# Substitutions in a minibinder against a GrpB family protein

Let us begin with a phenylalanine, an aromatic ring carried on a loop of our target, a GrpB family protein from Gammaproteobacteria. Facing it is a helical minibinder of 64 residues. Every verdict on binding here comes from a prediction about the interface, so structures and outcomes alike are computed rather than measured.

Here is the target: MPKSPQKRFSQPESVKENRMAGRQITLEPYNPAWPAQFAEEEKRVREALGDVALAVHHIGSTSVPGLAAKPVIDMLIEVTGLAELDARNDAMRALGYTPRGEFGIPGRRYFIKGDVVRTHHLHAFVAASEHVTRHLAFRDYLRRHDVVMQEYAQVKFAAARDSGFQSDIYCELKNDFIARVERQALAQR

And here is the starting binder: MSPEDIELLELLAESETGRRVVKSIFEQGATNPVEAAQDFIDYTEDAEGAEAARVFRRWRRRNQ

Modelled complex:
Amino acid sequence: MPKSPQKRFSQPESVKENRMAGRQITLEPYNPAWPAQFAEEEKRVREALGDVALAVHHIGSTSVPGLAAKPVIDMLIEVTGLAELDARNDAMRALGYTPRGEFGIPGRRYFIKGDVVRTHHLHAFVAASEHVTRHLAFRDYLRRHDVVMQEYAQVKFAAARDSGFQSDIYCELKNDFIARVERQALAQR
Amino acid sequence: MSPEDIELLELLAESETGRRVVKSIFEQGATNPVEAAQDFIDYTEDAEGAEAARVFRRWRRRNQ
């Protein structure tokens, strides 16, 4: 028989194993279309949030030219207040976002878009939050320091390879690099 | 919620960050804690996300 000797996988256990398998990541070379994809979504989000949205930022690896990334657009929004933002949850749902509340980070509102494959992650904080400062400092540091950005790309490729593209292992393998660079970015602000 | 899902929530609750994630799962009425944990890991690229990733990996190994 030409297939794997792991035929046990096809029983009812396979349903449980799929739930237990974890999520696979996709790592792509930098796509120059990502800034335009952010801009298109920014327009929709600003229309949905109106004057609640004081600033909308492209963050995460897709916001850093030249950096390989998961093809998910990360957005950071500074809002007038969380209660005002919560009143707009139906408008956000109409754009295809699922509101997730603070989701582990005090003072955050977290939204996801995409069914099987996530396309956008959205973080919202009250304007001038420390979280806004941290996200932007990290992004701006990588934008300004090409050597560090190239280092991060190599760390990501190694993490993807060594994790077998398993999201939880991938995240663990990158953490020391991210923590170091965040400290450098915040010190340089 | 399955026994495996409950175990994941218990493992997450061993840390302050994980307790906040668990609280958020319940407050939002989420019925799929595995998906929620994976979203947090994917969405949070810092030490808190890495800790959740270690917990999730430990949970996966226990339930294989």
């Amino acid at each position: 028989m030409p297939k794997s000797p792991q035929k046990r996988f096809s029983q009812p256990e396979s349903v449980k194993e799929n739930r237990m398998a974890g999520r696979q990541i996709t790592l792509e070379p930098y796509n120059p279309a990502w800034p335009a994809q952010f801009a298109e979504e920014e327009k929709r989000v600003r229309e949905a949030l109106g004057d609640v949205a004081l600033a909308v930022h492209h963050i995460g690896s897709t916001s850093v030219p030249g950096l390989a990334a998961k093809p998910v657009i990360d957005m950071l929004i500074e809002v007038t207040g969380l209660a005002e933002l919560d009143a707009r949850n139906d408008a956000m749902r109409a754009l295809g976002y699922t509101p997730r509340g603070e989701f582990g980070i005090p003072g955050r509102r977290y939204f996801i878009k995409g069914d099987v494959v996530r396309t956008h992650h959205l973080h919202a904080f009250v304007a001038a939050s420390e979280h806004v400062t941290r996200h932007l400092a990290f992004r701006d540091y990588l934008r300004r320091h090409d050597v560090v950005m190239q280092e991060y790309a190599q760390v990501k490729f190694a993490a993807a390879r060594d994790s077998g593209f398993q999201s939880d292992i991938y995240c663990e393998l990158k953490n020391d690099f991210i923590a170091r660079v965040e400290r450098q970015a915040l010190a340089q602000r | 919620m399955s026994p495996e899902d409950i175990e994941l929530l218990e493992l997450l609750a061993e840390s302050e960050t994980g307790r906040r994630v668990v609280k958020s799962i319940f407050e939002q009425g989420a019925t799929n804690p595995v998906e929620a944990a994976q979203d947090f890991i994917d969405y949070t690229e810092d030490a808190e996300g890495a800790e959740a990733a270690r917990v999730f990996r430990r949970w996966r190994r226990r339930n294989q």

That ring is the target's Phe103, and binder helices 2 and 3 gather around it. Helix 3 also meets target Arg23, Arg100 and Arg118, while helix 4 lies along target Met20 and Asp168 to Asn175. We compare each variant with the current lead, initially this starting design.

## Tyrosine 43 to aspartate

With tyrosine 43 changed to aspartate, predicted binding is better, and this becomes the current lead. The tyrosine rests against target Tyr110 and His121. Aspartate keeps those neighbours, hydrogen-bonds to both, and takes over a salt bridge to target Arg118 from binder Glu35. Either its polarity or its smaller size may suit this spot.

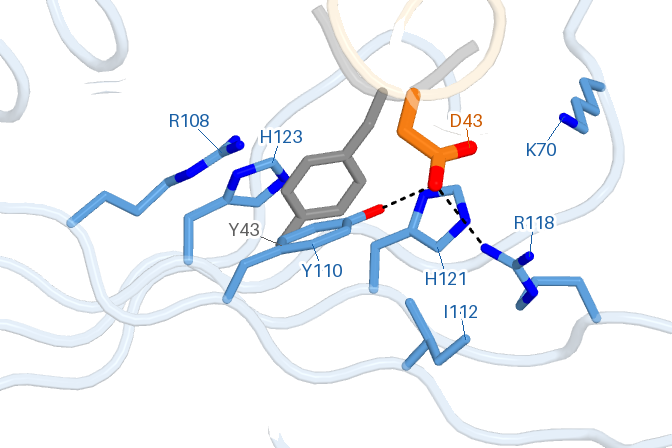
Tyrosine 43 to aspartate, with the old side chain gray, the new one orange, and target residues including Tyr110, Arg118 and His121 blue. In every panel, a dashed line is a polar contact in that particular model; the text goes by what most predictions agree on, which may be fewer bonds.

## Arginine 60 to leucine

Arginine 60 to leucine is likely a major setback, so arginine stays. From helix 4, it pairs with target Asp168 and hydrogen-bonds to Gln166 and the backbone of Met20 and Ala21. Leucine retains only the contact with Met20, suggesting that hydrophobic packing cannot replace this polar network.

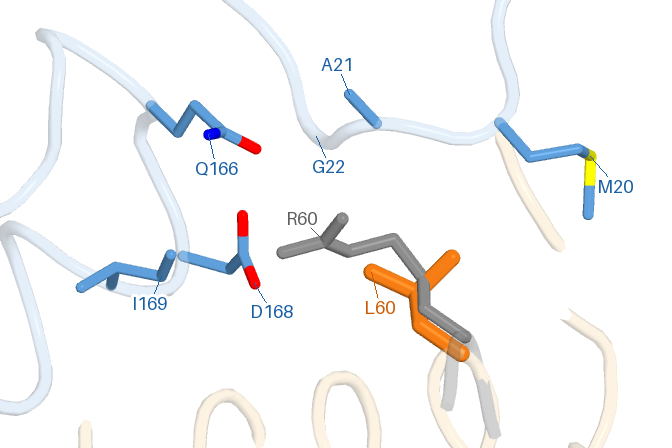
Arginine 60 to leucine, beside target Met20, Ala21, Gln166 and Asp168.

## Glutamate 35 to phenylalanine

Glutamate 35 to phenylalanine appears to impair modelled binding, and we leave it behind. Either residue on helix 3 makes a backbone hydrogen bond with target Arg23, so the contacts do not explain the decline.

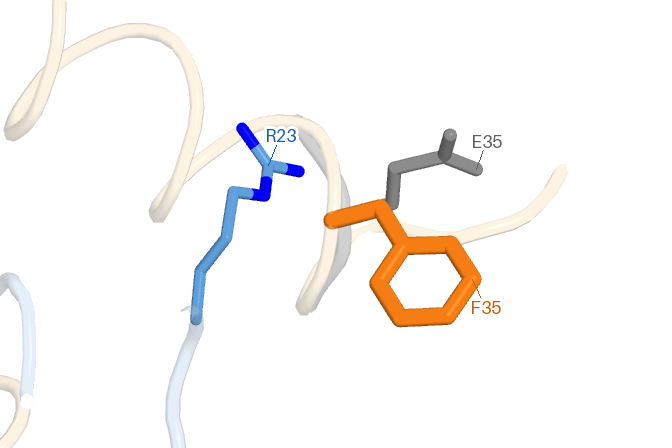
Glutamate 35 to phenylalanine, beside target Arg23.

## Arginine 57 to lysine

Relative to the current lead, arginine 57 to lysine is predicted to give an equivalent binder, and is not adopted. Lysine gives up contact with target Ile169 and adds a backbone hydrogen bond with Asp168. The salt bridge from helix 4 to target Glu172 survives, so perhaps either positive side chain will do.

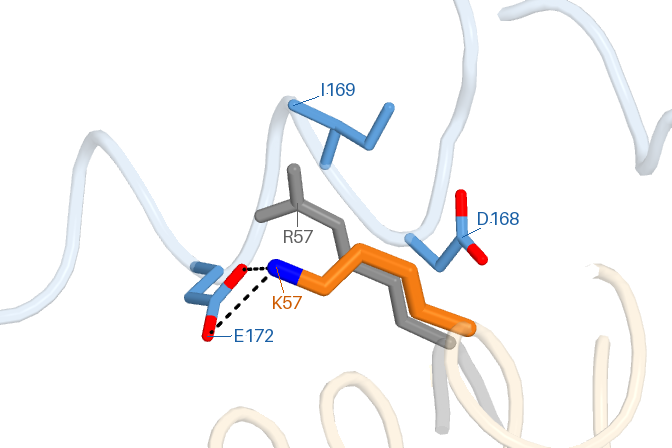
Arginine 57 to lysine, with target Asp168, Ile169 and Glu172.

## Aspartate 39 to proline and aspartate 42 to asparagine

With aspartate 39 changed to proline and aspartate 42 to asparagine, computed binding is far worse, and both aspartates stay. Binder Asp39 forms salt bridges with target Arg23, Arg100 and Arg118, while binder Asp42 engages target Arg23 and Ser167. The variant cannot be placed reliably on the target. Lost negative charge could be responsible, as could a proline distorting helix 3, but we cannot separate the two.

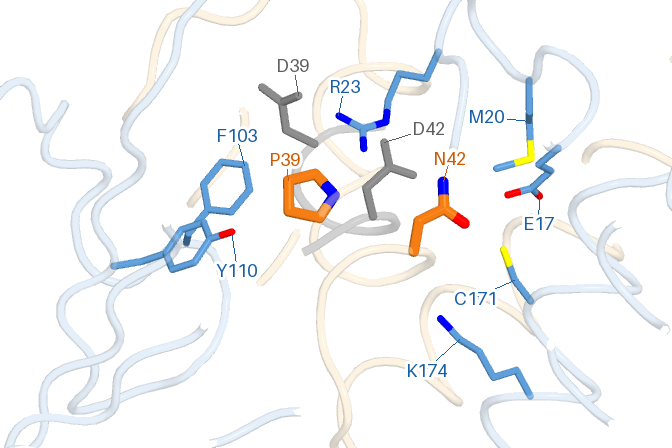
Aspartate 39 to proline and aspartate 42 to asparagine, with target residues including Arg23, Phe103 and Tyr110.

## Tryptophan 59 to glutamate

Tryptophan 59 to glutamate is likely a severe setback, and we keep the tryptophan. Its ring, on helix 4, lies against target Met20. With glutamate, the prediction yields no trustworthy arrangement of the complex. Plausibly, a charged group is a poor replacement for a broad hydrophobic surface beside methionine.

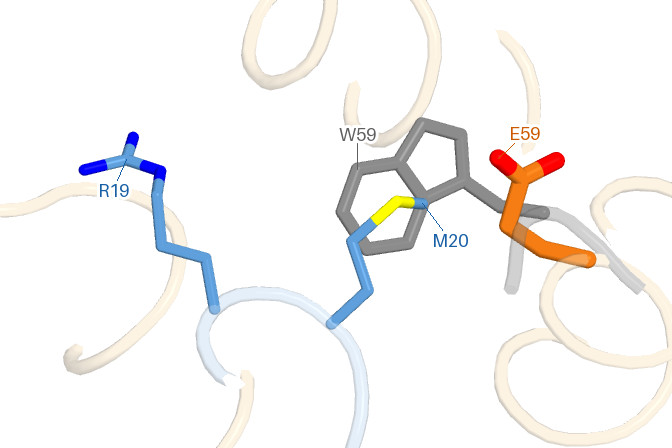
Tryptophan 59 to glutamate, with target Arg19 and Met20.

## Isoleucine 41 to leucine

Isoleucine 41 to leucine appears to weaken predicted binding greatly, so isoleucine remains. From helix 3, it touches target Cys171, whereas leucine meets Asp168 instead. New polar contacts form elsewhere, but binder Arg20 and Ser24 lose their hydrogen bonds to the backbone of target Gly104. Because these side chains are isomers, shape is probably what matters here.

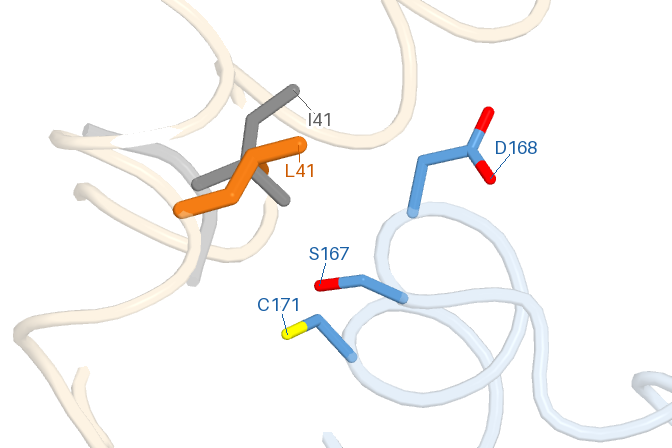
Isoleucine 41 to leucine, near target Ser167, Asp168 and Cys171.

## Alanine 30 to isoleucine and aspartate 43 to alanine

Against the current lead, alanine 30 to isoleucine with aspartate 43 to alanine makes a better predicted binder, and both go forward. In a binder loop, Ile30 reaches target Arg100, where alanine has no lasting contact. Binder Ala43 gives up the aspartate's polar bonds but still touches target Tyr110 and His121, and helix 3 regains contacts with target Phe103 and Ile105. Improved packing may outweigh the lost bonds, though neither substitution can take the credit alone.

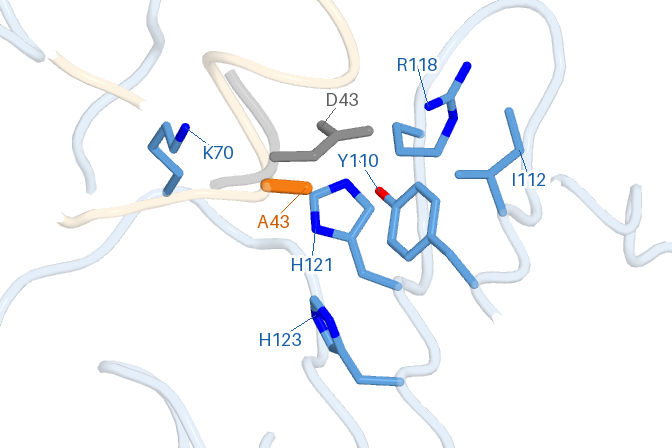
Aspartate 43 to alanine, among target Tyr110, Arg118 and His121.

## Aspartate 42 to glutamine and arginine 57 to asparagine

Under aspartate 42 to glutamine plus arginine 57 to asparagine, expected binding is worse, and we drop the pair. Glutamine reduces the salt bridge with target Arg23 to a neutral hydrogen bond and loses the links to Lys70 and Ser167. Asparagine only grazes target Asp168, Ile169 and Glu172. Each substitution removes a charge pair, so either could contribute.

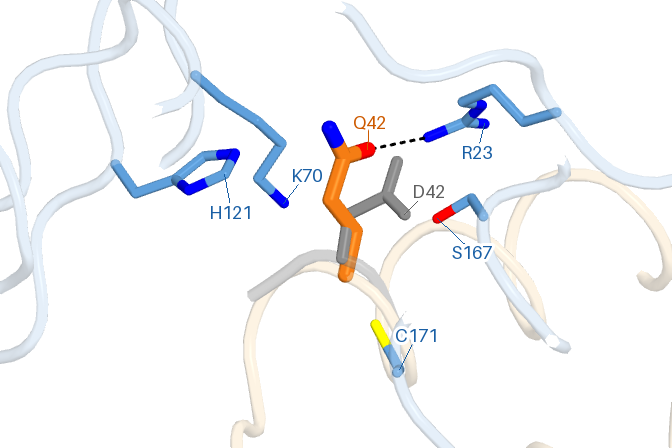
Aspartate 42 to glutamine, with target Arg23, Lys70 and Ser167.

## Arginine 20 to threonine

Arginine 20 to threonine is likely a step backward, and is not retained. Arginine extends from helix 2 across target Gly104 and Pro106, hydrogen-bonding to the glycine backbone. Threonine merely touches Gly104 and may be too short to cover this loop.

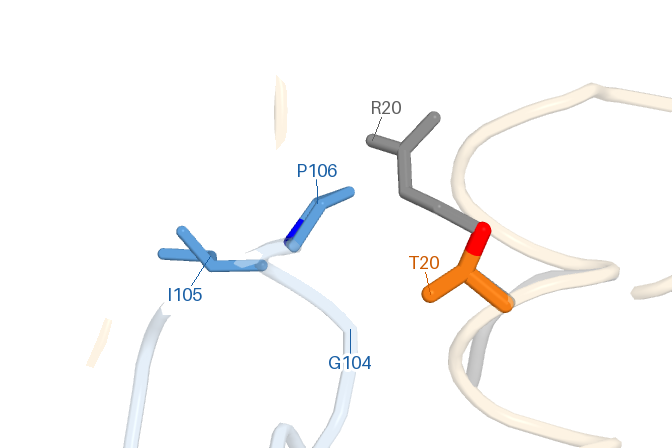
Arginine 20 to threonine, beside target Gly104, Ile105 and Pro106.

## Aspartate 5 to methionine

Aspartate 5 to methionine appears to leave computed binding about the same, so the current lead stands. The salt bridge from helix 1 to target Arg19 disappears, and methionine finds no consistent partner. That bridge seems dispensable, although hydrogen bonds gained elsewhere may compensate.

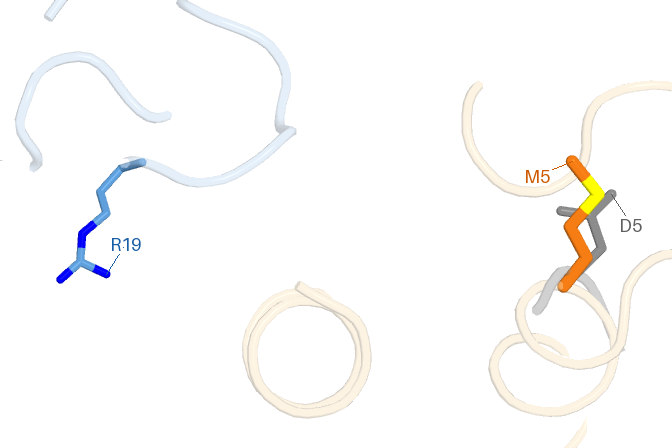
Aspartate 5 to methionine, near target Arg19.

## Glutamate 4 to glutamine

Compared with the current lead, glutamate 4 to glutamine is expected to bind about equally well, and glutamate stays. Both side chains lean from helix 1 onto target Met20, a contact that presumably needs no charge.

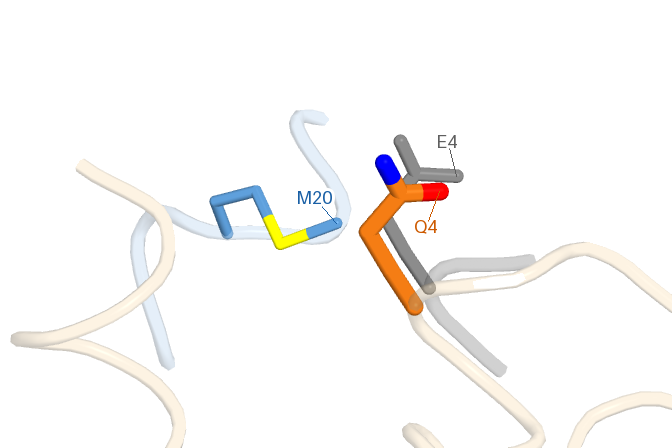
Glutamate 4 to glutamine, beside target Met20.

## Valine 21 to leucine

With valine 21 changed to leucine, modelled binding is better, and we carry it forward. Valine, on helix 2, only brushes target Gly104, while the longer leucine reaches Phe103. Covering more of that ring plausibly explains the gain, even though binder Arg20 loses its hydrogen bond to target Gly104.

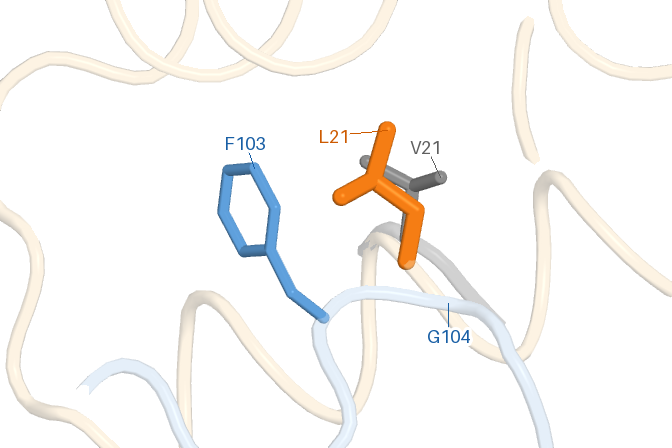
Valine 21 to leucine, with target Phe103 and Gly104.

## Alanine 47 to methionine

Alanine 47 to methionine is likely a setback, so alanine remains. On helix 4, it scarcely reaches target Asn175, whereas methionine meets Arg134, His135, Phe138 and Glu182. But the binder shifts, and its Glu4 and Asp5 let go of target Met20 and Arg19. The new contacts may come at the expense of the overall fit.

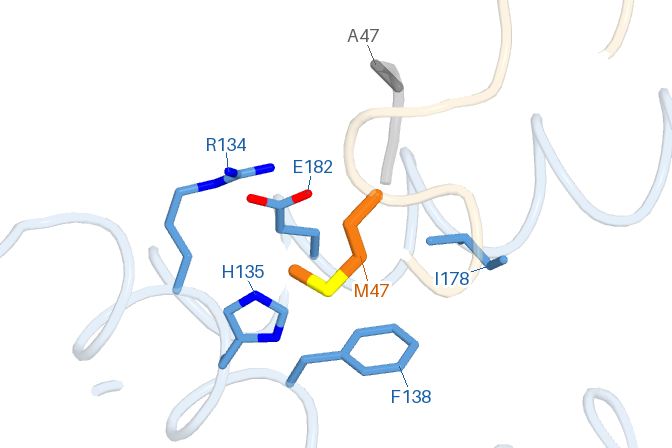
Alanine 47 to methionine, with the old binder overlaid on the new pose, near target Arg134, His135, Phe138 and Glu182.

## Arginine 20 to isoleucine and glutamate 35 to arginine

Arginine 20 to isoleucine with glutamate 35 to arginine appears to have no net effect on predicted binding, and neither is kept. Isoleucine preserves contact with target Gly104 and Pro106 and adds Glu102. Where binder Glu35 only skims target Arg23, the new arginine pairs with target Asp115 but sits near the positive Arg23 and Arg118. Gains and penalties may cancel.

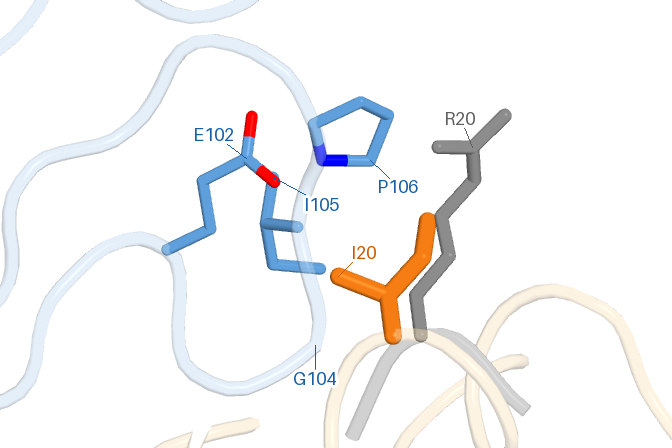
Arginine 20 to isoleucine, alongside target Glu102, Gly104 and Pro106.

## Aspartate 46 to phenylalanine

Relative to the current lead, aspartate 46 to phenylalanine gives a better predicted binder, and we keep it. This loop position trades a salt bridge with target Arg134 for ring contacts across Arg134, His135, Phe138, Ile178 and Glu182. Binder Glu45 also gains contact with target Phe138, and binder Arg20 pairs with target Glu102. Methionine at position 47 reaches much the same patch as this ring, but the loop may offer a less disruptive approach.

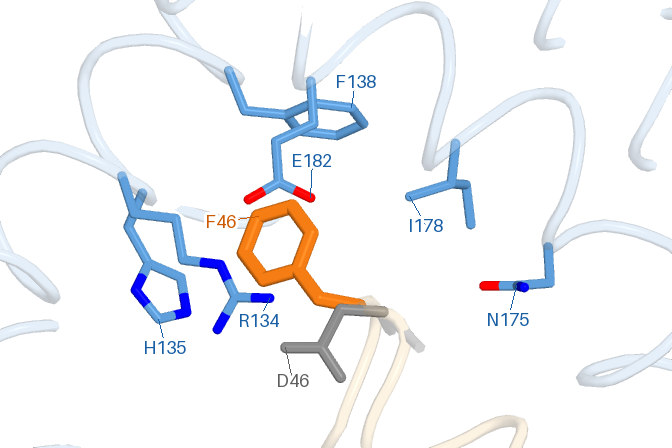
Aspartate 46 to phenylalanine, among target Arg134, His135, Phe138, Ile178 and Glu182.

## The resulting design and what the target wants

That variant is the best overall, with a confidently modelled interface and far better predicted binding than the start. It carries valine 21 to leucine, alanine 30 to isoleucine, tyrosine 43 to alanine and aspartate 46 to phenylalanine.

Here is its sequence: MSPEDIELLELLAESETGRRLVKSIFEQGITNPVEAAQDFIDATEFAEGAEAARVFRRWRRRNQ

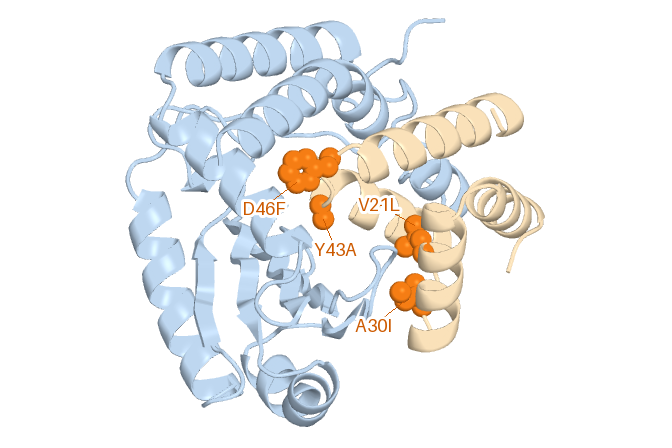
The whole final complex, with the target pale blue, the binder pale orange, and side chains that differ from the start as orange spheres.

So what do the predictions favor? First, well-placed hydrophobic side chains on the binder: Leu21 against target Phe103, Phe46 on the patch around target Phe138, Ile41 against target Cys171, and Trp59 against target Met20. They also favor isoleucine at 30 with a small residue at 43, though Ile30 and Ala43 are only tested together.

Second, they favor complementary charge. Binder Arg60 pairs with target Asp168, and either arginine or lysine at 57 pairs with target Glu172. Binder Asp39 and Asp42 face the positive region around target Arg23, although their support comes from paired substitutions. Binder positions 4 and 5 look more forgiving.

The predictions argue against stripping away those central charges, and against threonine at 20, phenylalanine at 35, glutamate at 59 and even the conservative leucine at 41. They favor added bulk where it reaches a target surface with the binder still seated, and disfavor it at 47, where the binder shifts.